Side-chain replacements in a minibinder against a Gordonia TY-Chap protein

The target, a TY-Chap central domain-containing protein from Gordonia: MANVDAVKSKVQEFLVSNLNNVGLTKDGFTIRNGSAQIFVSVRQWGDKDTLVKFEVPVLFDVPRSPELYEYIAFHASDWVFGTIGLNASDEDPGKVVITLEHSLQGDYLDEPELMEAVRLLAQIGDKIDDELKSQFGGTRFHEDD

The starting binder, 67 residues long: SIEYYLQNFKTLEEFEAFIDELEEIVENADDEEADAVRKLAAEVRFLRRLLTVLRKIYGDDGFFNNQ

Predicted starting complex, target first:
Amino acid sequence: MANVDAVKSKVQEFLVSNLNNVGLTKDGFTIRNGSAQIFVSVRQWGDKDTLVKFEVPVLFDVPRSPELYEYIAFHASDWVFGTIGLNASDEDPGKVVITLEHSLQGDYLDEPELMEAVRLLAQIGDKIDDELKSQFGGTRFHEDD
Amino acid sequence: SIEYYLQNFKTLEEFEAFIDELEEIVENADDEEADAVRKLAAEVRFLRRLLTVLRKIYGDDGFFNNQ
Repeated sequence: MANVDAVKSKVQEFLVSNLNNVGLTKDGFTIRNGSAQIFVSVRQWGDKDTLVKFEVPVLFDVPRSPELYEYIAFHASDWVFGTIGLNASDEDPGKVVITLEHSLQGDYLDEPELMEAVRLLAQIGDKIDDELKSQFGGTRFHEDD
Repeated sequence: SIEYYLQNFKTLEEFEAFIDELEEIVENADDEEADAVRKLAAEVRFLRRLLTVLRKIYGDDGFFNNQ
């Protein structure tokens, strides 16, 4: 069986040792950086592996469009860490959510590798939400209105 | 903050019901467009975004189960 609880404890120690704004969820963690919010979960992957998953909601209520789909198709992997993608909106079939996601193998993860991923994803998420909003519309996770 | 909402509900259904109550308050407010009503409306929209994320990550019962 995967060692999810041990990896979760390790990740918690690393995050709390480096950041002062770590929120706890039942199965993971959350961190705010500017308008972006990073969600970190620790999950079983297959029979014996552990996955550390990062999910950064970039924009909500983005109108669907061929231009958006083309942008995602060609630019999803423009960043060294993280891949942007689309998720359907539960509340409005004409809208989508743009997310930035990344995964690390959890069983051998060390502090520098985790914290580099967190910092880069936080910076990318906070930067691109404004850039993509100007192009495609939508609402950032932390919107001051 | 997010921590308050993450700690105060047992299920995503309870969280959604709470959001629905707040939304009803906003919808029924008089012309008390004081900053308080506008801020509550903004909070309701924010909580909907949070609920969307939590459902994607954990599903309807996964986030709060075992708490």

Every structure and binding effect described here is computed, and none is measured.

The site spans target strands and loops. The binder's third helix lies against the target's hydrophobic Phe39, Pro57, Phe60 and Phe141 and reaches its acidic Glu55 and Glu101. The binder's first helix and tail meet a target loop around Thr25. Each mutant is built on the best design so far, called the working design, and compared with it. All replacements are in the binder.

The first mutant, p.Glu3Gln, alters a helix 1 glutamate resting on target Gly23. Its predicted interface is about as good as the starting one. Glutamine keeps that contact and adds a hydrogen bond to the backbone of target Leu24, with no evident benefit.

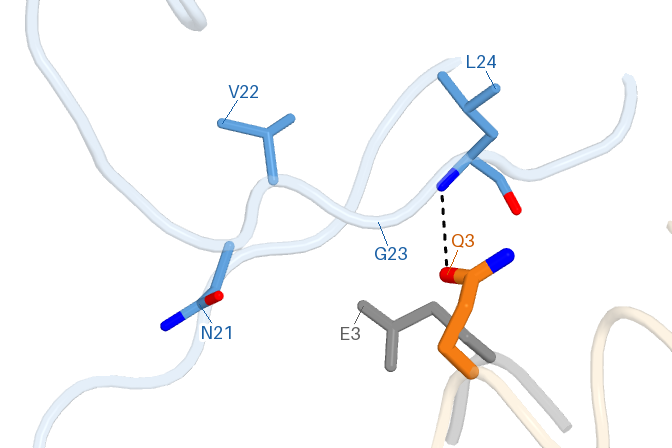
Binder p.Glu3Gln, with the old side chain gray, the new one orange and target Asn21 to Leu24 blue. Each close-up shows one of several predicted models, with close polar atoms joined by dashes; some don't hold up in repeat predictions, and the text doesn't count them.

Next, p.Glu3Lys changes the same glutamate, while p.Asn66Lys changes a tail residue grazing target Lys26. In the model, the pair basically leaves binding as it was. Binder Lys3 lies along target Asn21, Val22 and Gly23, and binder Lys66 finds no lasting partner. The charge at position 3 seems to matter little.

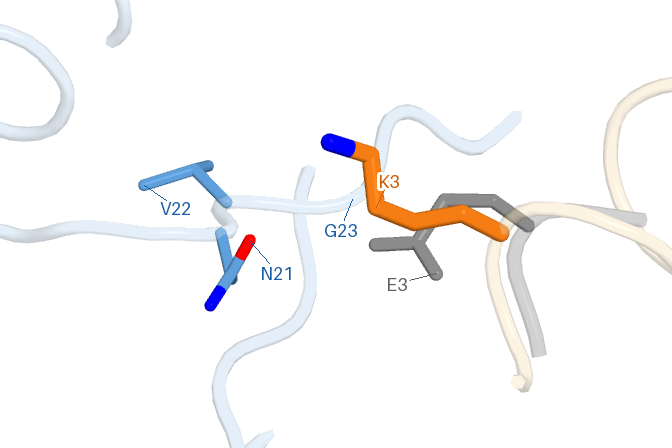
Binder p.Glu3Lys beside target Asn21, Val22 and Gly23.

The replacement p.Phe63Leu removes a tail ring that sits on target Thr25. Mutant and working design are predicted to bind about equally. Leucine settles on target Lys26 instead, and the backbone of binder Ile57 gains a hydrogen bond to target Arg43, so losses and gains may balance.

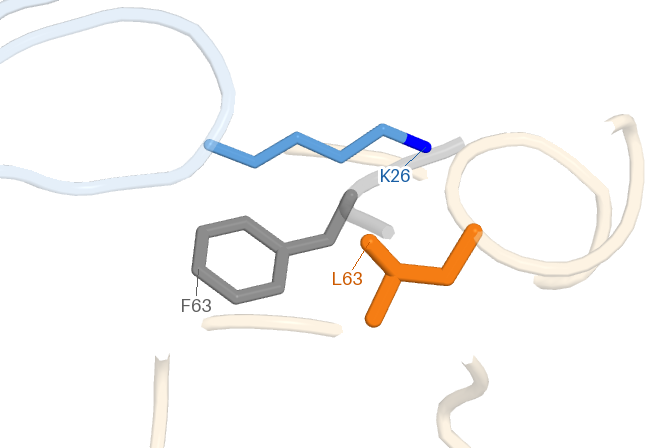
Binder p.Phe63Leu near target Lys26, with the old binder laid onto the new pose.

Now p.Arg49Ile comes with p.Phe64Trp. Binder Arg49, in helix 3, lies against target Phe60, Thr139 and Phe141 and hydrogen-bonds to the target backbone at Arg140 and Phe141; binder Phe64 only brushes target Lys26. The predicted interface is far worse, and the mutant cannot be placed reliably. Isoleucine's side chain cannot donate hydrogen bonds, a plausible cause, although this pair does not separate the two effects.

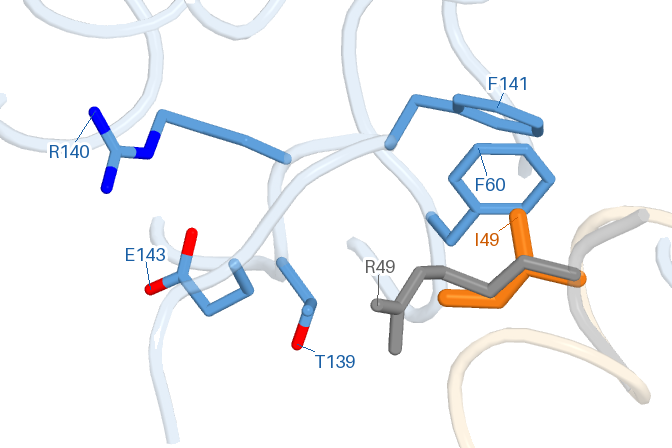
Binder p.Arg49Ile laid onto the earlier pose, near target Phe60, Thr139, Arg140 and Phe141.

In helix 3, p.Arg45Phe alters a residue with no stable target contact, and p.Lys56Ser alters one that forms salt bridges with target Glu55 and Glu101 and touches target Asn87. Their computed effect is to reduce binding. The phenylalanine finds no partner and the serine scarcely reaches target Glu55, making the lost salt bridges the likelier explanation.

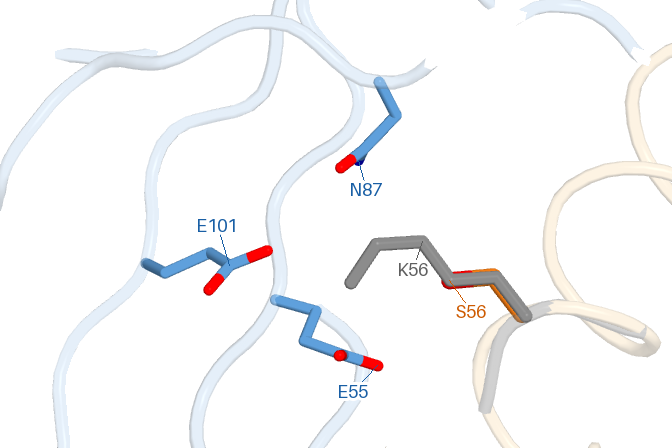
Binder p.Lys56Ser with target Glu55, Asn87 and Glu101.

With p.Leu50Ile, the change falls on a helix 3 leucine touching target Phe39 and Phe141. This mutant is expected to bind more weakly than the working design. Isoleucine retains only target Phe141, and binder Val53 loses touch with that ring. Branching closer to the backbone probably keeps isoleucine from spanning both rings.

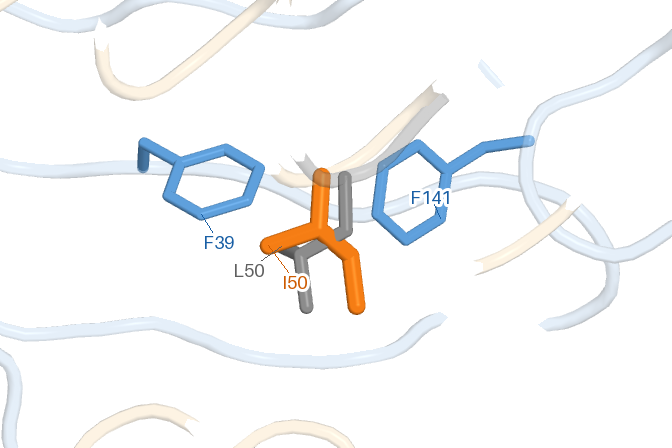
Binder p.Leu50Ile with target Phe39 and Phe141.

The mutant p.Phe63Trp enlarges the tail ring on target Thr25. Its modelled interface roughly equals that of the working design. Tryptophan merely skims target Lys53, again suggesting that the original contact is dispensable.

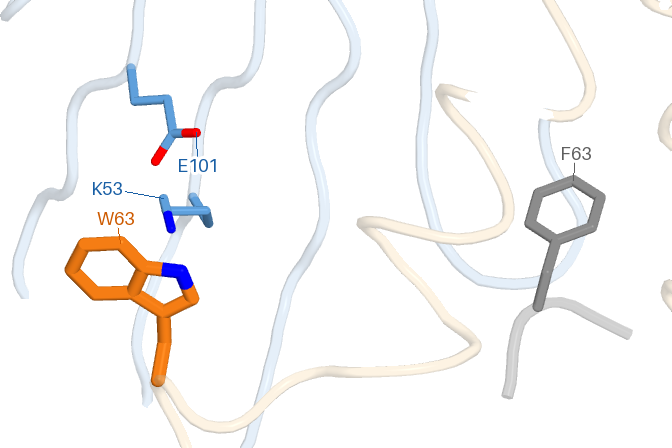
Binder p.Phe63Trp near target Lys53 and Glu101, with the old binder laid onto the new pose.

On its own, p.Arg49Val removes the arginine that lies on target Phe60 and bonds to the backbone of target Arg140 and Phe141. What this does is cut predicted binding sharply. No trustworthy pose emerges. A short hydrophobic side chain apparently cannot supply arginine's reach and hydrogen bonds, which could also account for the earlier isoleucine result.

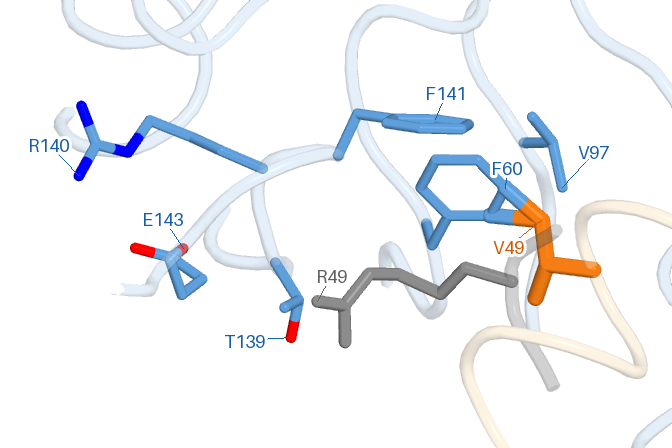
Binder p.Arg49Val with target Phe60, Thr139, Arg140 and Phe141.

The replacement p.Ala42Leu lengthens a helix 3 residue that has no persistent target contact. The two designs are predicted to bind much the same. Leucine reaches target Asp144, but a hydrocarbon probably gains little against a charged loop residue.

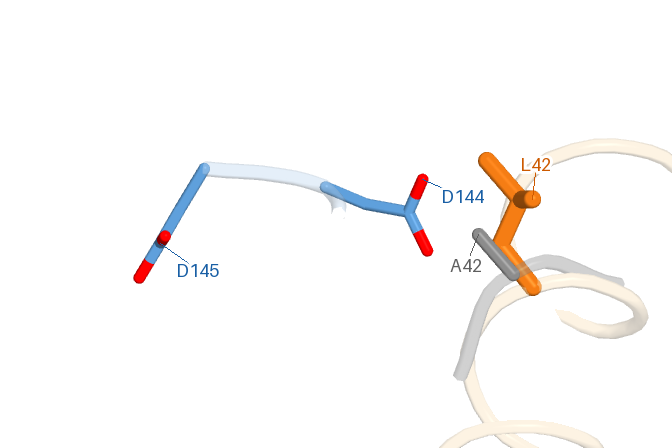
Binder p.Ala42Leu near target Asp144 and Asp145.

Still on the starting sequence, p.Thr52Ile changes a helix 3 residue against target Phe60, and p.Phe63Glu replaces the ring on target Thr25. The predicted interface is better, and this mutant becomes the working design. Isoleucine stays on target Phe60, while glutamate just brushes target Lys26. Binder Tyr58 now also leans on target Thr25, and binder Phe64 forms a backbone-to-backbone hydrogen bond with target Lys26. A more hydrophobic partner for the target ring, a resettled tail, or both may be responsible.

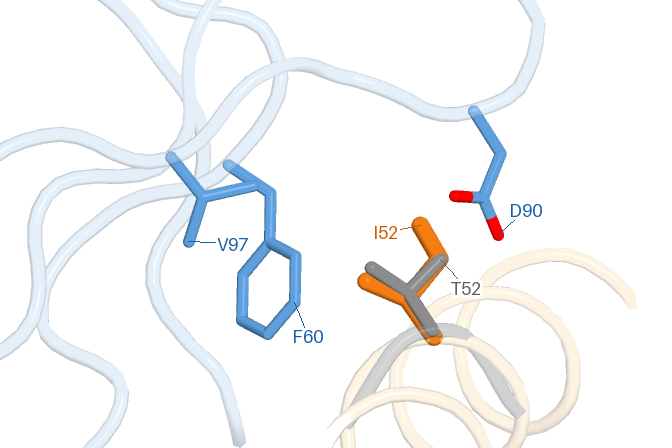
Binder p.Thr52Ile with target Phe60, Asp90 and Val97.

Next, p.Leu54Phe enlarges a helix 3 residue at the edge of target Phe39. Its modelled effect is to weaken binding. The new ring makes equally little contact, binder Tyr58 shifts its packing from target Thr25 to Lys26, and binder Phe64 loses its backbone bond. The extra bulk may displace the tail.

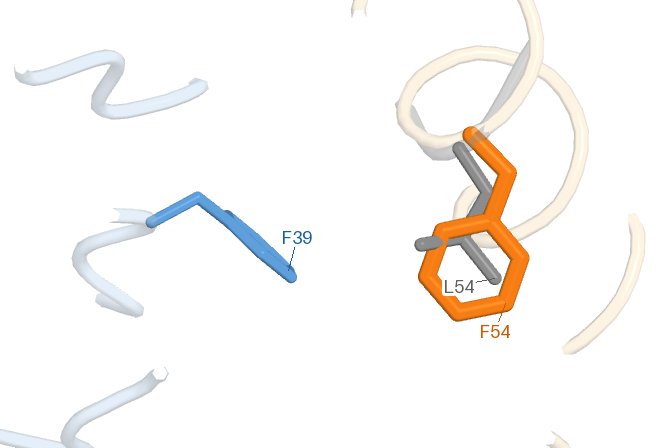
Binder p.Leu54Phe beside target Phe39.

In the tail, p.Asn65Ser shortens a residue that grazes target Lys26. Mutant and working design are expected to bind alike. Serine is just as peripheral, which may explain the tolerance, although binder Tyr58 loses its packing against target Thr25.

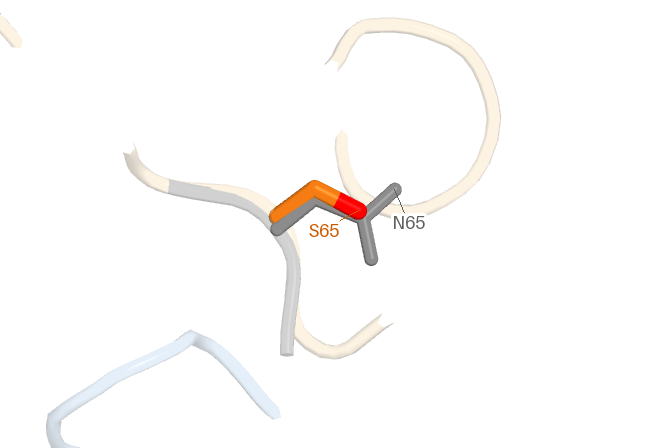
Binder p.Asn65Ser, with no target residue close enough to draw.

The replacement p.Ile2Tyr alters a helix 1 contact with target Gln37 and Phe141, and p.Phe64Trp alters the residue whose backbone bonds to target Lys26. Together they give a worse predicted interface. Tyrosine touches target Thr30 and hydrogen-bonds to target Gln37 but leaves target Phe141. Tryptophan rests on target Lys26 without the backbone bond. Either loss could outweigh the new contacts.

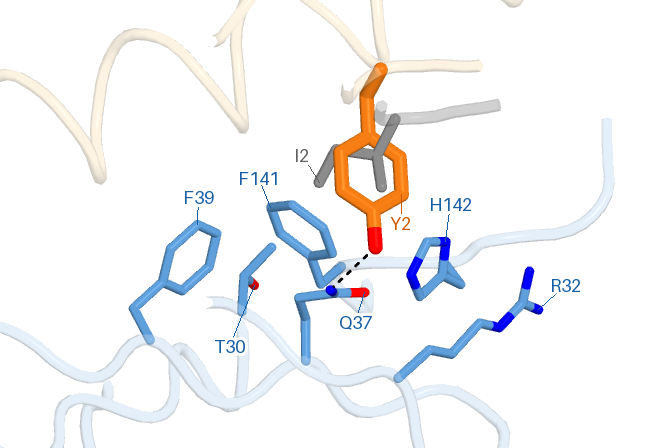
Binder p.Ile2Tyr with target Thr30, Gln37, Phe39 and Phe141.

The mutant p.Asn66Ala trims a tail residue in glancing contact with target Lys8, Thr25 and Lys26. What it does is boost predicted binding, so it joins the working design. Alanine nestles against target Leu24 and Thr25, and binder Tyr58 gains contact with target Lys26. A small methyl group probably lets the tail sit closer to this loop.

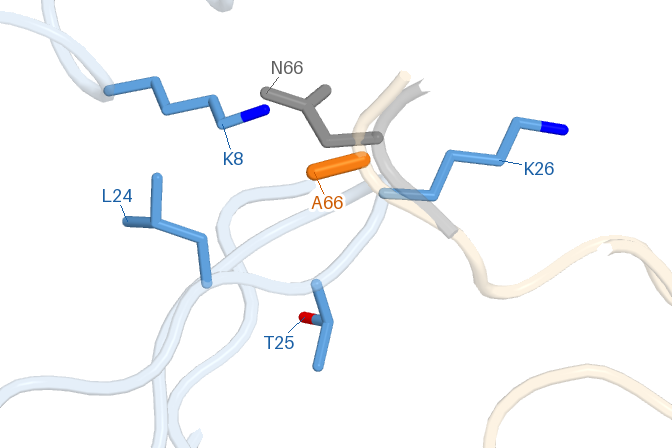
Binder p.Asn66Ala with target Lys8, Leu24, Thr25 and Lys26.

Now p.Leu50Ile, at the contact with target Phe39 and Phe141, is paired with p.Tyr58Lys. Binder Tyr58, in helix 3, covers target Thr25 to Asp27 and hydrogen-bonds to target Thr25 and the backbone of target Asp27. The mutant is predicted to bind far more weakly. Isoleucine again misses target Phe39, lysine holds no contact, and binder Phe64 and Ala66 lose their grip on the loop. Binder Asp60 also approaches the like-charged target Glu55. The drop exceeds that for p.Leu50Ile alone on the starting design, suggesting that the tyrosine matters too.

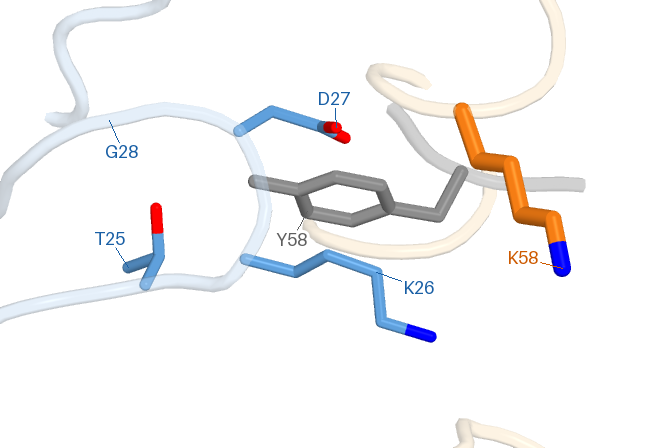
Binder p.Tyr58Lys beside target Thr25 to Gly28.

The replacement p.Glu3Gln returns, with the glutamate now only skirting target Asn21 and Gly23. The computed interface is about level with that of the working design. Glutamine again bonds to the backbone of target Leu24, perhaps merely replacing a bond to water.

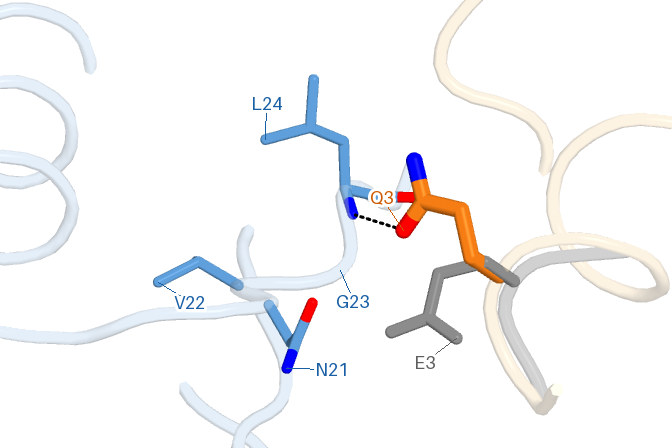
Binder p.Glu3Gln beside target Asn21 to Leu24.

With p.Val53Lys, a charge replaces the helix 3 valine set among target Phe39, Pro57 and Phe60. The effect is a large fall in predicted binding. Lysine touches target Phe39 and Pro57 and forms a salt bridge with target Glu55, but leaves target Phe60. Binder Lys56 loses its bridge to target Glu101, and binder Ile57 its contact with target Glu55. One new ion pair probably cannot repay crowding a charge into this hydrophobic patch.

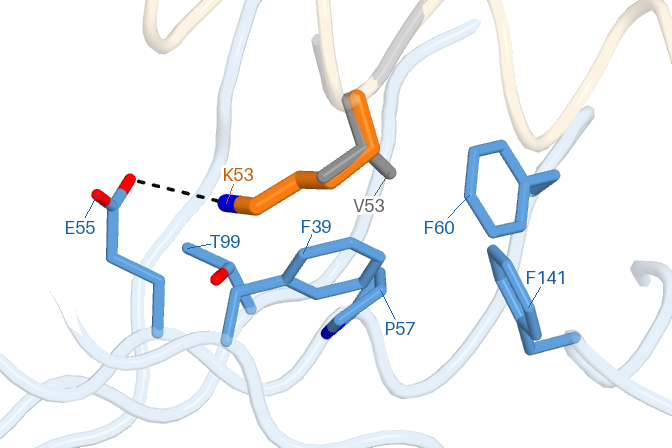
Binder p.Val53Lys with target Phe39, Glu55, Pro57 and Phe60.

Together, p.Lys56Thr and p.Tyr58Lys replace the lysine bridging target Glu55 and Glu101 and the tyrosine on target Thr25 to Asp27. Against the working design, modelled binding is far weaker. Threonine hardly reaches target Glu55 and Asn87, and the new lysine only grazes target Asp27. Two anchors seem to be lost, in unknown proportions.

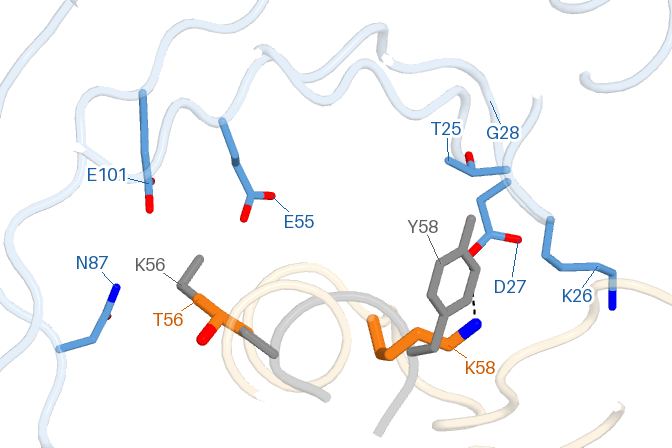
Binder p.Tyr58Lys and p.Lys56Thr with target Thr25 to Gly28, Glu55, Asn87 and Glu101.

The pair p.Leu50Thr and p.Lys56Leu changes the leucine on target Phe39 and Phe141 and that same bridging lysine. The predicted interface is worse than that of the working design. Threonine keeps only target Phe141, and leucine only target Asn87. Binder Ile2 gains target Phe39 and binder Arg49 a salt bridge with target Asp144, apparently too little compensation.

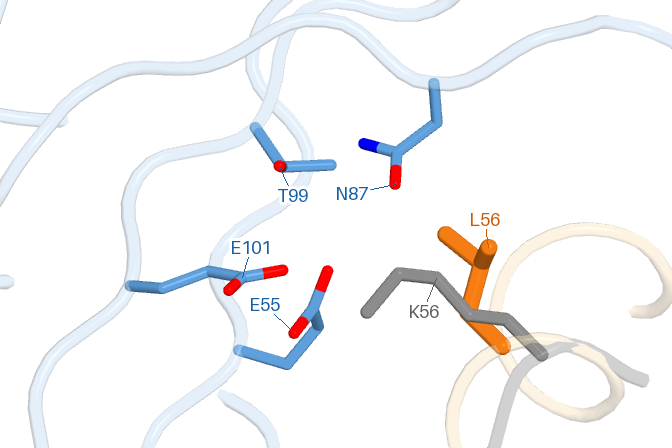
Binder p.Lys56Leu with target Glu55, Asn87, Thr99 and Glu101.

The best design overall carries p.Thr52Ile, p.Phe63Glu and p.Asn66Ala. It is predicted to bind far better than the start, and its interface is modelled with confidence.

Its sequence: SIEYYLQNFKTLEEFEAFIDELEEIVENADDEEADAVRKLAAEVRFLRRLLIVLRKIYGDDGEFNAQ

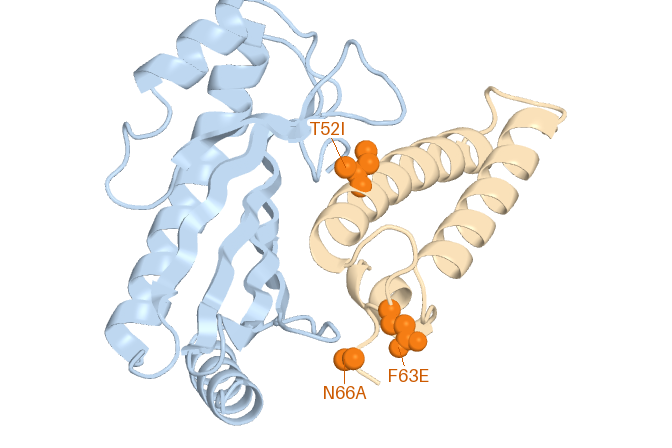
The final complex, with the target pale blue, the binder pale orange and the changed side chains as orange spheres.

Against this target, the predictions favor an interface carried by binder helix 3. They favor arginine at binder position 49 for the backbone of target Arg140 and Phe141, leucine at 50 to span target Phe39 and Phe141, and a compact hydrophobic residue at 53. Lysine at 56, facing the two target glutamates, and tyrosine at 58, on the target's Thr25 loop, also appear important, though the evidence comes from double mutants. In the binder's tail, the predictions favor alanine at 66 and a backbone bond from position 64 to target Lys26. Binder Ile52 and Glu63 are supported only as a pair.

The predictions disfavor a short hydrophobic residue at binder position 49, branching near the backbone at 50, lysine at 53 and phenylalanine at 54. Binder positions 3, 42 and 65 tolerate the replacements tried, but an added contact at the rim does not by itself improve predicted binding.